# A nanobody against a Bacillus phage ABA sandwich protein

The target is a phage ABA sandwich domain-containing protein from Bacillus.

Target sequence: MKSSEVNKLIASTVLGYEVTEHFIVREGRRSGIPTYNNNLAHAWKVVEKMKDDYGFNFELSADSDHYLGYRCRFQLNEVNFSTTDEDPASAICIAALQAIKELRK

Starting nanobody, numbered sequentially rather than by an antibody scheme: QVQLVESGGGLVQPGGRLRLSCAASGFTDFISAMQWYRQSPGTERELVAAIGLSLGRTDYGDSVKGRFTISRDNAKTTVYLEMNSLKPEDTATYYCSARRFSQLYWGRGTQVTVSS

Computed backbone of the complex, before any changes:
């Protein structure tokens, strides 16, 4: 899945925005889609949404041997999803998408 | 789901060189890292080299630092292990591994034998 597709899915399915091919649409106005998956400040909005609005437990840890990178885990009830990426923003976004997908089954 | 096929193993003299390849196929989206491990009979698998597919950071086992180089192709579905200054102690089955999400996938391995 391309990086731009991940960011559109984050904006729409996790954050709840109306999203077109290139824009978030709010009150008839368009803005660019943030790069949630390679900017940690943007990814932190995803963490806050998952914690505060969905109620997920959140865990982010660094691999001490340096080859696994960062592991992000979201857990709520039976949903328990984690992923590892050398970019922590990517780990957050991918884990959030999979956790929301499982939650909505 | 993810299939990994190693190639490039063989018999080589001490001081020689080999290049291993590992091609990933199947569900290769969201692969975040690929690695080479090795194992000799009666031992546990040990990490040889790892490369991250997002940023390209690398890591190496202590015994191969400076002699082995891991790299990847532009499509990020094939990784290579360039092995230089080979020693008899490098004799092992070399396994490719890929991490997709939090799960590891393994290849069948390729034999490298270093002997005079």
């Amino acid at each position: 899945m391309k990086s731009s597709e991940v960011n559109k899915l984050i904006a729409s399915t996790v954050l709840g925005y109306e999203v077109t091919e290139h824009f978030i649409v709010r009150e008839g106005r368009r803005s660019g889609i943030p790069t949630y998956n390679n900017n940690l400040a943007h990814a932190w909005k995803v963490v806050e949404k998952m914690k505060d609005d969905y109620g997920f437990n959140f865990e982010l840890s660094a691999d001490s041997d340096h080859y696994l990178g960062y592991r992000c885990r979201f857990q709520l009830n039976e949903v328990n999803f984690s992923t590892t990426d050398e970019d922590p923003a990517s780990a957050i976004c991918i884990a959030a998408l999979q956790a929301i997908k499982e939650l909505r089954k | 789901q993810v299939q990994l096929v190693e190639s490039g193993g063989g018999l080589v003299q001490p001081g020689g060189r080999l290049r291993l390849s590992c091609a990933a196929s199947g569900f290769t989206d969201f692969i975040s890292a690929m690695q080479w491990y090795r194992q000799s009979p009666g031992t546990e698998r040990e990490l040889v080299a790892a490369i991250g597919l997002s940023l390209g950071r690398t890591d190496y086992g202590d015994s191969v630092k400076g002699r082995f180089t891991i790299s990847r192709d532009n499509a990020k579905t094939t990784v290579y292990l360039e092995m230089n200054s080979l020693k008899p102690e490098d004799t092992a089955t070399y396994y490719c591994s890929a991490r997709r999400f939090s799960q590891l996938y393994w290849g069948r391995g390729t034999q490298v034998t270093v002997s005079s």

All structures and outcomes here are computed predictions, and none comes from an experiment.

## The CDR loops and their target neighbors

Round 1 tests R57P in CDR2, which ranks far below the starting design, our first incumbent. The backbone of binder R57 hydrogen-bonds to target E86, whereas the proline variant cannot be placed on the target with confidence. Proline has no amide hydrogen and restricts the backbone, either of which could disrupt this contact.

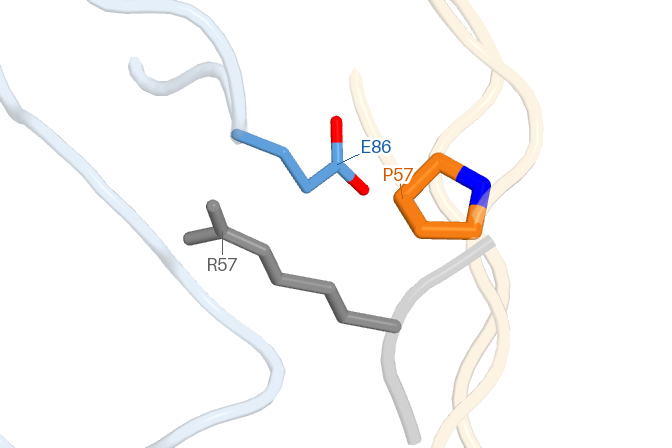
R57P beside target E86, with the old side chain in gray, the new one in orange and target residues in blue. Here and below, any dashes link polar atoms that lie close in one sampled model; the text counts only contacts that most of the models share.

In round 2, D29E+S102G ranks lower than the incumbent. Binder D29 in CDR1 only grazes target M1, but S102 in CDR3 hydrogen-bonds to S82 and the T83 backbone on a target strand. The variant has no reliable pose. Losing the serine hydroxyl is a plausible cause, though the two mutations cannot be separated.

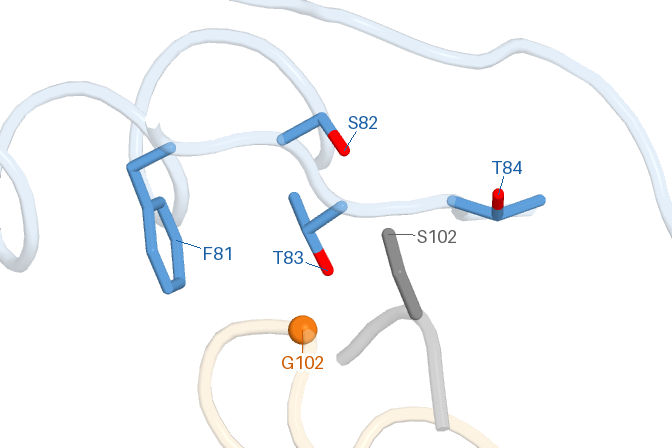
S102G beside target F81, S82, T83 and T84.

Round 3 brings D59Q in CDR2, and it is predicted to improve binding. The aspartate sits at the fringe of target D65, H66 and Y67. Glutamine packs against Y67 and L68 in that same loop, and binder F101 gains a backbone hydrogen bond to target T83. A longer, neutral side chain probably suits a loop that presents both an acid and nonpolar surface. Q59 is carried forward.

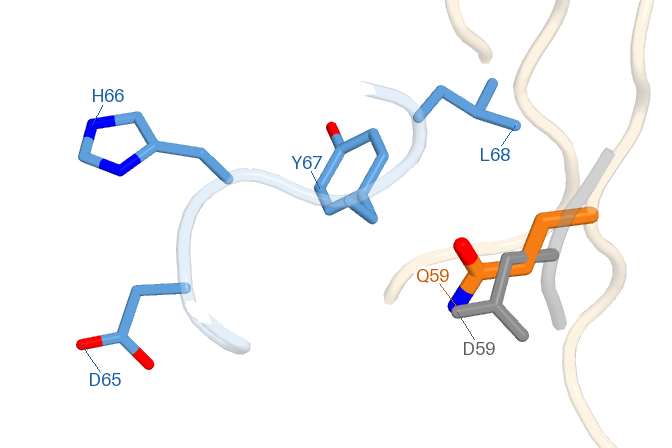
D59Q beside target D65, H66, Y67 and L68.

The calculation disfavors R57H+R99K in round 4. Binder H57 keeps the backbone bond to target E86 and adds packing and side-chain hydrogen bonding there. In CDR3, however, R99 bonds to the target Y67 backbone and rests on T84, while K99 hardly reaches L68 or T84. Binder S32 also stops packing on target D85, and F101 loses its bond to T83. These losses may outweigh what histidine adds.

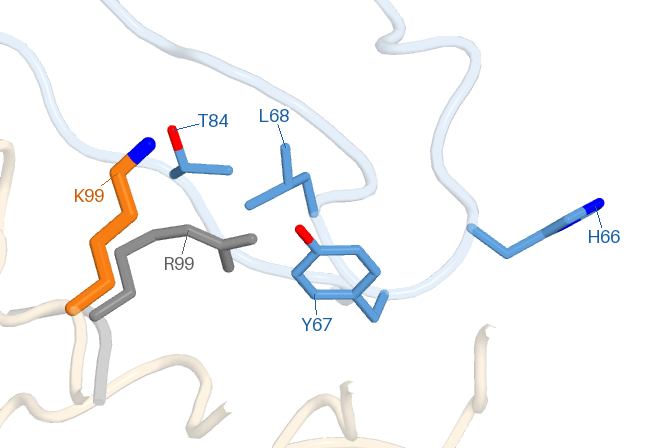
R99K beside target H66, Y67, L68 and T84.

D29G+L53M, in round 5, ranks much lower. Binder D29 and L53 make only glancing contact with target M1 and E86, respectively, yet the variant yields no trustworthy pose. Such marginal contacts do not explain so large a drop.

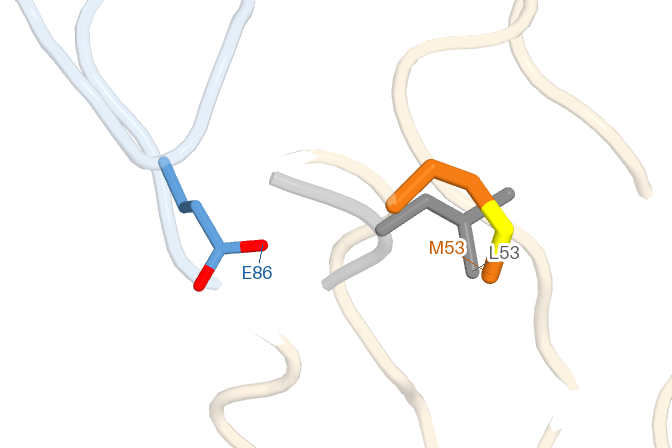
L53M beside target E86.

## The CDR2 turn and binder position 102

Round 6 introduces S54K+S102D, which the calculation favors. Binder S54 hydrogen-bonds to target D85 and packs on E86. Lysine keeps the backbone bond to E86 and reaches farther, forming a salt bridge with D87 and hydrogen bonds to N38, S90 and the N37 backbone. An acid surrounded by oxygen acceptors is a natural site for an ammonium group. Binder D102 bonds to and packs on target S82, while F101 loses its backbone bond to T83. Both mutations are kept, with their separate contributions unknown.

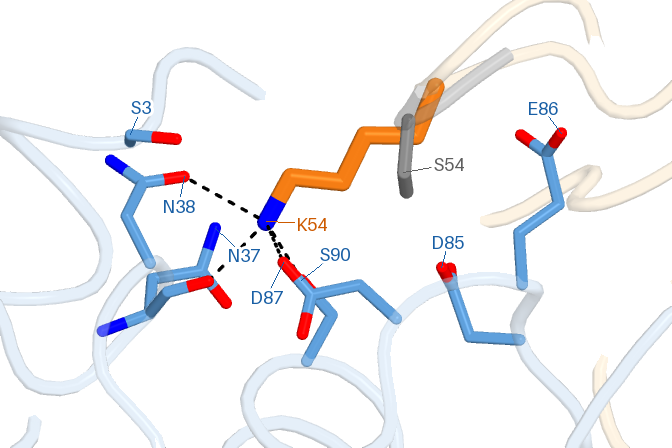
S54K among target S3, N37, N38, D85, E86, D87 and S90.

Round 7 changes the same positions with K54L+D102H, which is predicted to impair binding severely. No dependable pose remains. Leucine cannot supply the salt bridge or side-chain hydrogen bonds of binder K54, and histidine replaces the small acid at target S82 with a ring. Either change could be responsible.

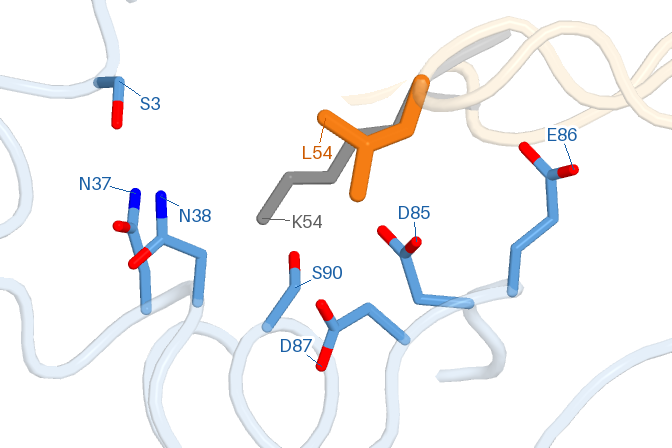
K54L among target S3, N37, N38, D85, E86, D87 and S90.

In round 8, L55F+R57L ranks higher. Binder L55 packs on target E86, and the larger phenylalanine extends that packing to D87. Leucine at binder position 57 adds packing on E86. Both positions keep their backbone bonds to E86, and binder L53 gains one. Acidic side chains have nonpolar stems, and covering these while preserving the hydrogen bonds may explain the gain. This pair joins the incumbent.

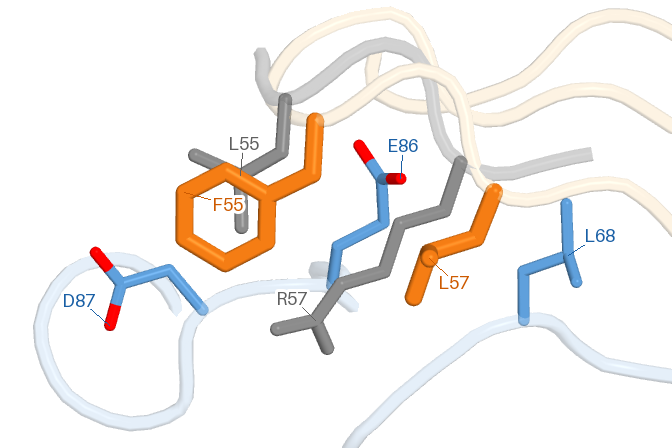
L55F+R57L beside target L68, E86 and D87.

## CDR3 and the target helix

A33G+F101L is disfavored in round 9. Binder F101 lies between a target strand and helix, packing on F81, T83, I94 and Q98 and pairing its backbone with T84. Leucine retains only the Q98 contact. Binder position 33 in CDR1 has no persistent contact as either alanine or glycine. Elsewhere, binder R99 gains packing on target Y67, and L53 loses its bond to E86. The smaller footprint at 101 may matter, but so may glycine's flexibility at 33.

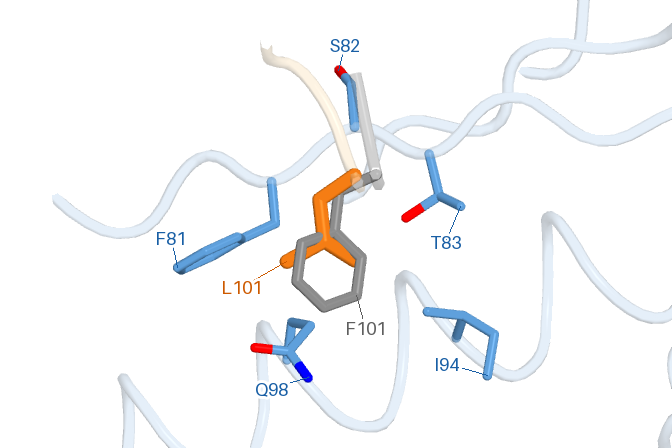
F101L beside target F81, S82, T83, I94 and Q98.

Round 10 combines L57R+R99L+F101L, and the set is predicted to improve binding. Binder L101 again touches only target Q98, and L99 packs on T84 as arginine does. The restored R57 keeps its E86 contacts and reaches target H66. Binder A33, Q35 and A50 now all pack against target Y67, although A50 leaves L68. Closer seating around this tyrosine may compensate for the lost phenylalanine contacts. All three mutations are carried forward. Since F101L appears in both this round and the previous one, its value cannot be read from either alone.

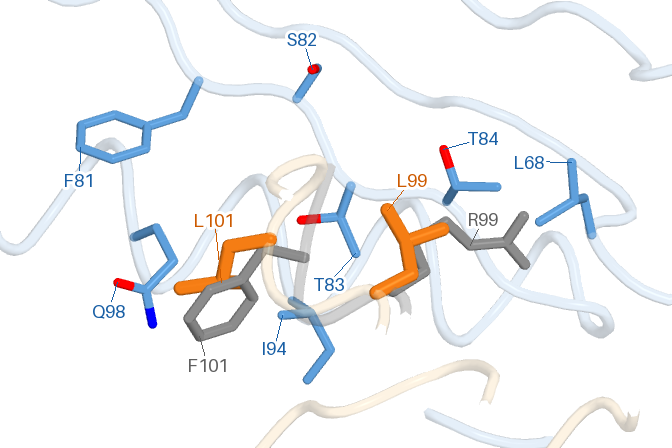
F101L and R99L beside target L68, F81, S82, T83, T84, I94 and Q98.

## CDR2 between target Y67 and D87

With I51T+G52Y in round 11, the design ranks far lower. Binder I51 brushes target Y67, and threonine makes no lasting contact. Binder G52 lies just within reach of target Y67 and E86, whereas tyrosine packs on L68 and E86 and bonds to the L68 backbone. Binder K54 also gains packing on E86, but A33, Q35 and A50 all lose theirs on Y67. The new ring may wedge that part of the interface apart.

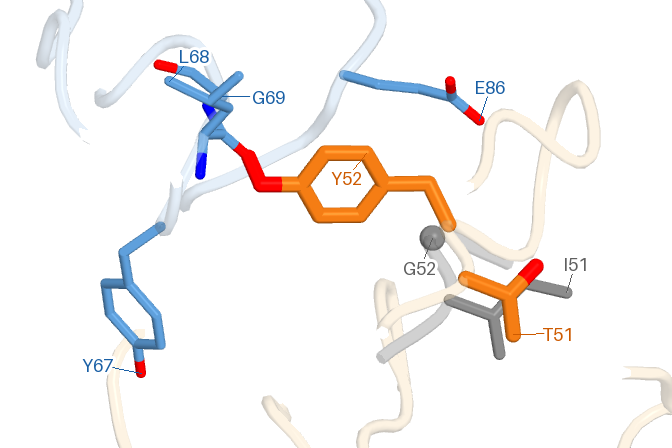
I51T+G52Y beside target Y67, L68, G69 and E86.

Round 12 tests F55R alone, which the calculation strongly disfavors. Arginine preserves the backbone bond to target E86 and the packing on E86 and D87, and even adds a salt bridge with D87. However, binder K54 loses its hydrogen bonds to target N37 and N38, and S32 comes away from D85. A second positive charge may compete with K54 for D87 and displace it. A new salt bridge has to be weighed against the network it disturbs.

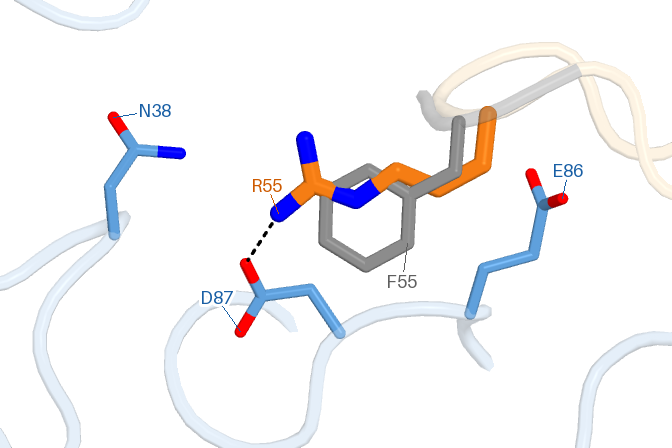
F55R beside target N38, E86 and D87.

## Contacts spanning the three CDRs

S32G+L101V, in round 13, is predicted to impair binding greatly. Binder S32 in CDR1 bonds to the target T84 backbone and packs on D85, while glycine scarcely meets either. Binder V101 trades leucine's packing on target Q98 for faint contact with S82, T83 and Q98. Binder D102 also loses its S82 hydrogen bond and T83 packing, and R57 leaves H66. Shrinking both side chains seems to loosen the hold on the strand.

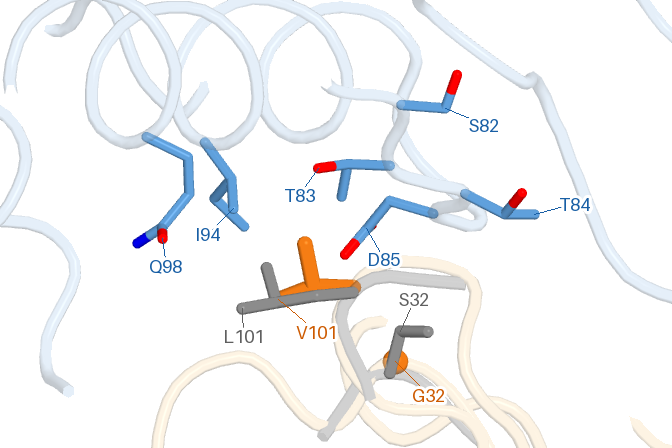
S32G+L101V beside target S82, T83, T84, D85, I94 and Q98.

In round 14, G52S+L53E+L101F falls far below the incumbent. Locally it looks productive: binder S52 packs on target Y67 and bonds to E86, F101 adds I94 to its Q98 contact, and F30 gains V6 and L97. Binder S32 swaps packing on target D85 for a hydrogen bond. But binder Q35 leaves target Y67, K54 loses N38, and E53, still barely engaged, puts an acid near target E86. Charge repulsion or a shifted CDR2 could be the cost, though the contacts do not single out a cause.

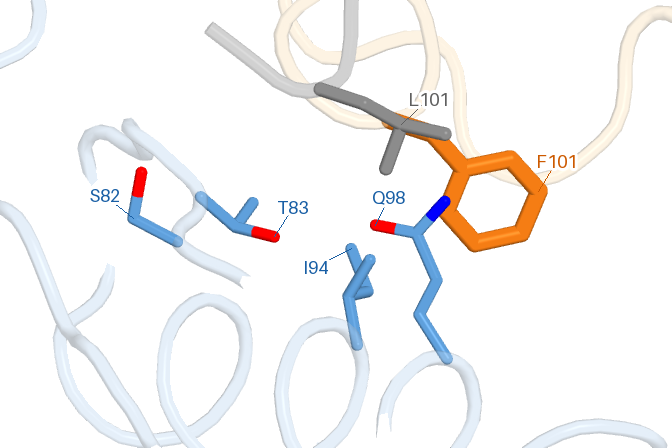
L101F beside target S82, T83, I94 and Q98.

Round 15, F30I+G52F, also ranks much lower. In the incumbent, binder F30 in CDR1 packs on target M1 and I94, and G52 skirts Y67 and E86. The variant has no convincing pose. Every replacement of G52 so far accompanies a large drop, suggesting limited room or a need for glycine's backbone freedom, but each comes with another mutation.

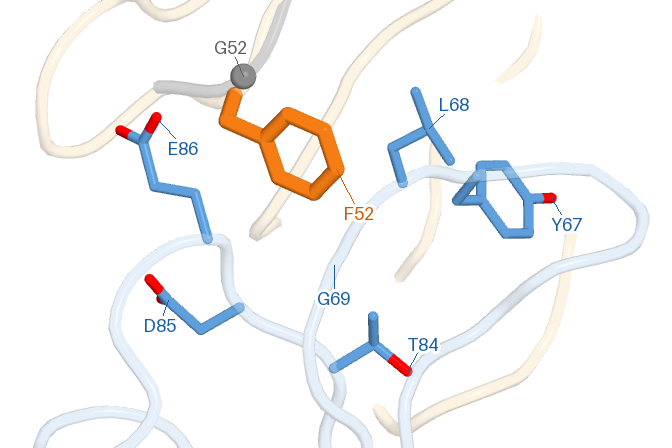
G52F beside target Y67, L68, G69, T84, D85 and E86.

The calculation heavily disfavors R57L+Q59I in round 16. Binder L57 holds on to target E86 but loses arginine's contact with H66. Binder Q59 packs on target D65 and Y67, whereas isoleucine packs on Y67 and L68, and binder Q35 loses Y67. Leucine at 57 is part of the favored pair in round 8, so the trouble probably lies with isoleucine or with the changed surroundings.

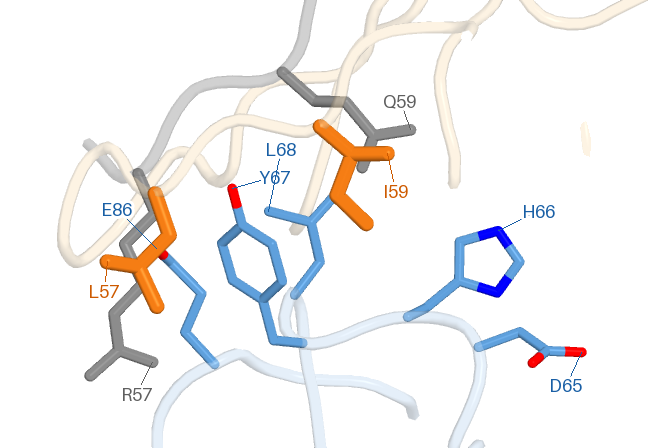
R57L+Q59I beside target D65, H66, Y67, L68 and E86.

F30D+D102N ranks lower in round 17. Binder D30 gives up packing on target M1 and I94 for V6 and a bond to the E5 backbone, which brings it near the like charge of E5. In this incumbent, binder D102 forms a salt bridge with target R71 and bonds to S82 and T84. Neutral asparagine loses R71 and T84, contacting the S82 backbone, T83 and Q98 instead. Binder A33, Q35 and Q59 gain contacts with target Y67 or L68, but S32 loses T84 and D85, and R57 loses H66. Both charge changes plausibly hurt.

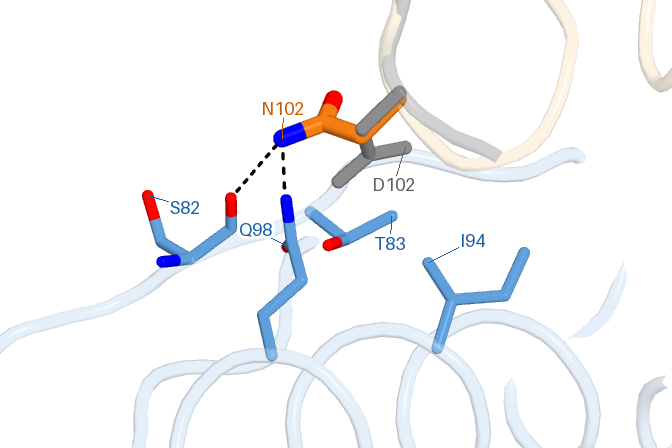
D102N beside target S82, T83, I94 and Q98, with the old binder laid onto the new pose.

Round 18 tries L53G+K54S, which is predicted to impair binding. Binder G53 gains a backbone bond to target E86. Binder S54 keeps its own and bonds to D85, but lysine's links to N37, N38, D87 and S90 disappear. Binder S32 shifts its packing from target D85 to T84, F30 leaves M1, and L99 leaves T84. The result fits the view that position 54 benefits from lysine's reach and charge, although glycine may also contribute.

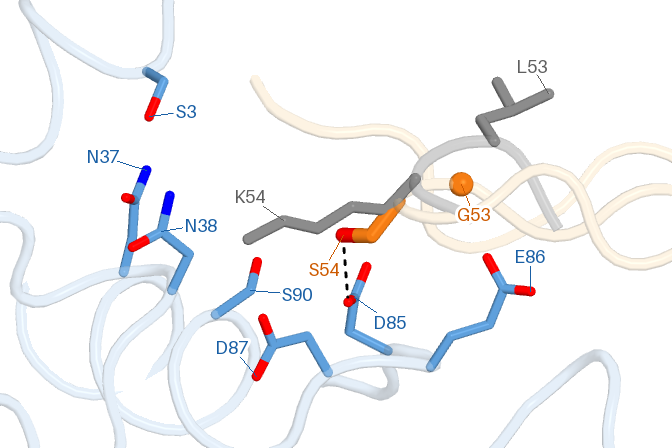
L53G+K54S among target S3, N37, N38, D85, E86, D87 and S90.

In round 19, L53T+F55Y+D102L is strongly disfavored. Binder T53 adds a backbone bond to target E86, and Y55 keeps phenylalanine's contacts while bonding to D87. Binder L102 packs along target S82, T83 and T84 but lacks aspartate's hydrogen bonds and its salt bridge with R71. Packing is also lost between binder S32 and target D85, Q35 and Y67, and L99 and T84. Removing the acid from a polar site is a likely cost, though it is not isolated.

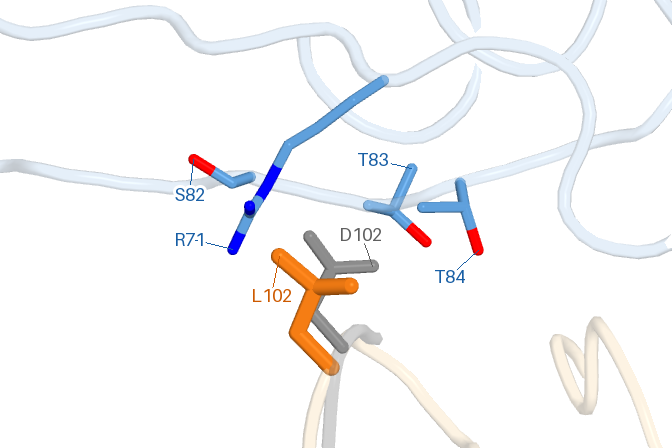
D102L beside target R71, S82, T83 and T84.

## The interface as a whole

The best design is the incumbent from round 10. It carries S54K+L55F+D59Q+R99L+F101L+S102D, ranks far above the start and has a confidently predicted interface.

Final sequence: QVQLVESGGGLVQPGGRLRLSCAASGFTDFISAMQWYRQSPGTERELVAAIGLKFGRTQYGDSVKGRFTISRDNAKTTVYLEMNSLKPEDTATYYCSALRLDQLYWGRGTQVTVSS

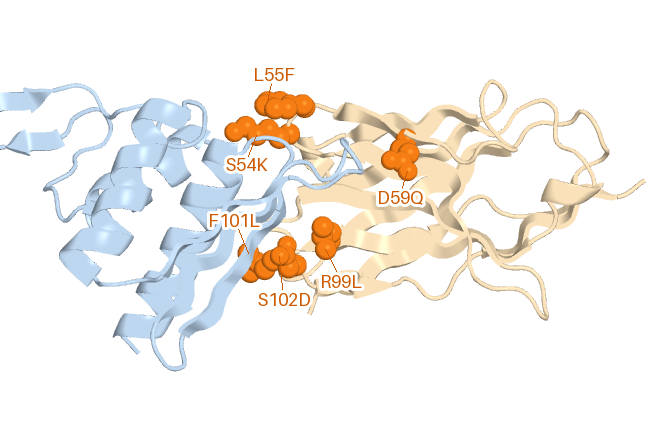
The final complex, with the target in pale blue, the binder in pale orange and side chains that differ from the start as orange spheres.

At target E86 and D87, the predictions favor a CDR2 whose backbone at positions 54 to 57 bonds to E86. They favor lysine at binder 54, reaching target D87, N37, N38 and S90, with a neutral phenylalanine beside it at 55. Arginine and leucine both appear at 57 in favored designs, and arginine also reaches target H66.

Around target Y67, they favor glutamine at binder 59 over aspartate, along with packing from binder A33, Q35 and A50. Along the target strand, the preferred design has serine at binder 32, leucine at 99 and aspartate at 102, whose charge complements target R71. Nonpolar side chains cover the remaining surface: binder F30 on target M1 and I94, and L101 on Q98, with the choice between leucine and phenylalanine at 101 apparently depending on context.

The clearest things to avoid, each tested alone, are proline at binder 57 and arginine at 55. Evidence from combined mutations also argues against replacing G52, K54 or D102, shrinking S32, and placing acids at 30 or 53. Throughout, the predictions tend to disfavor a new local contact when it comes at the expense of packing on target Y67 or the hydrogen bonds of binder K54.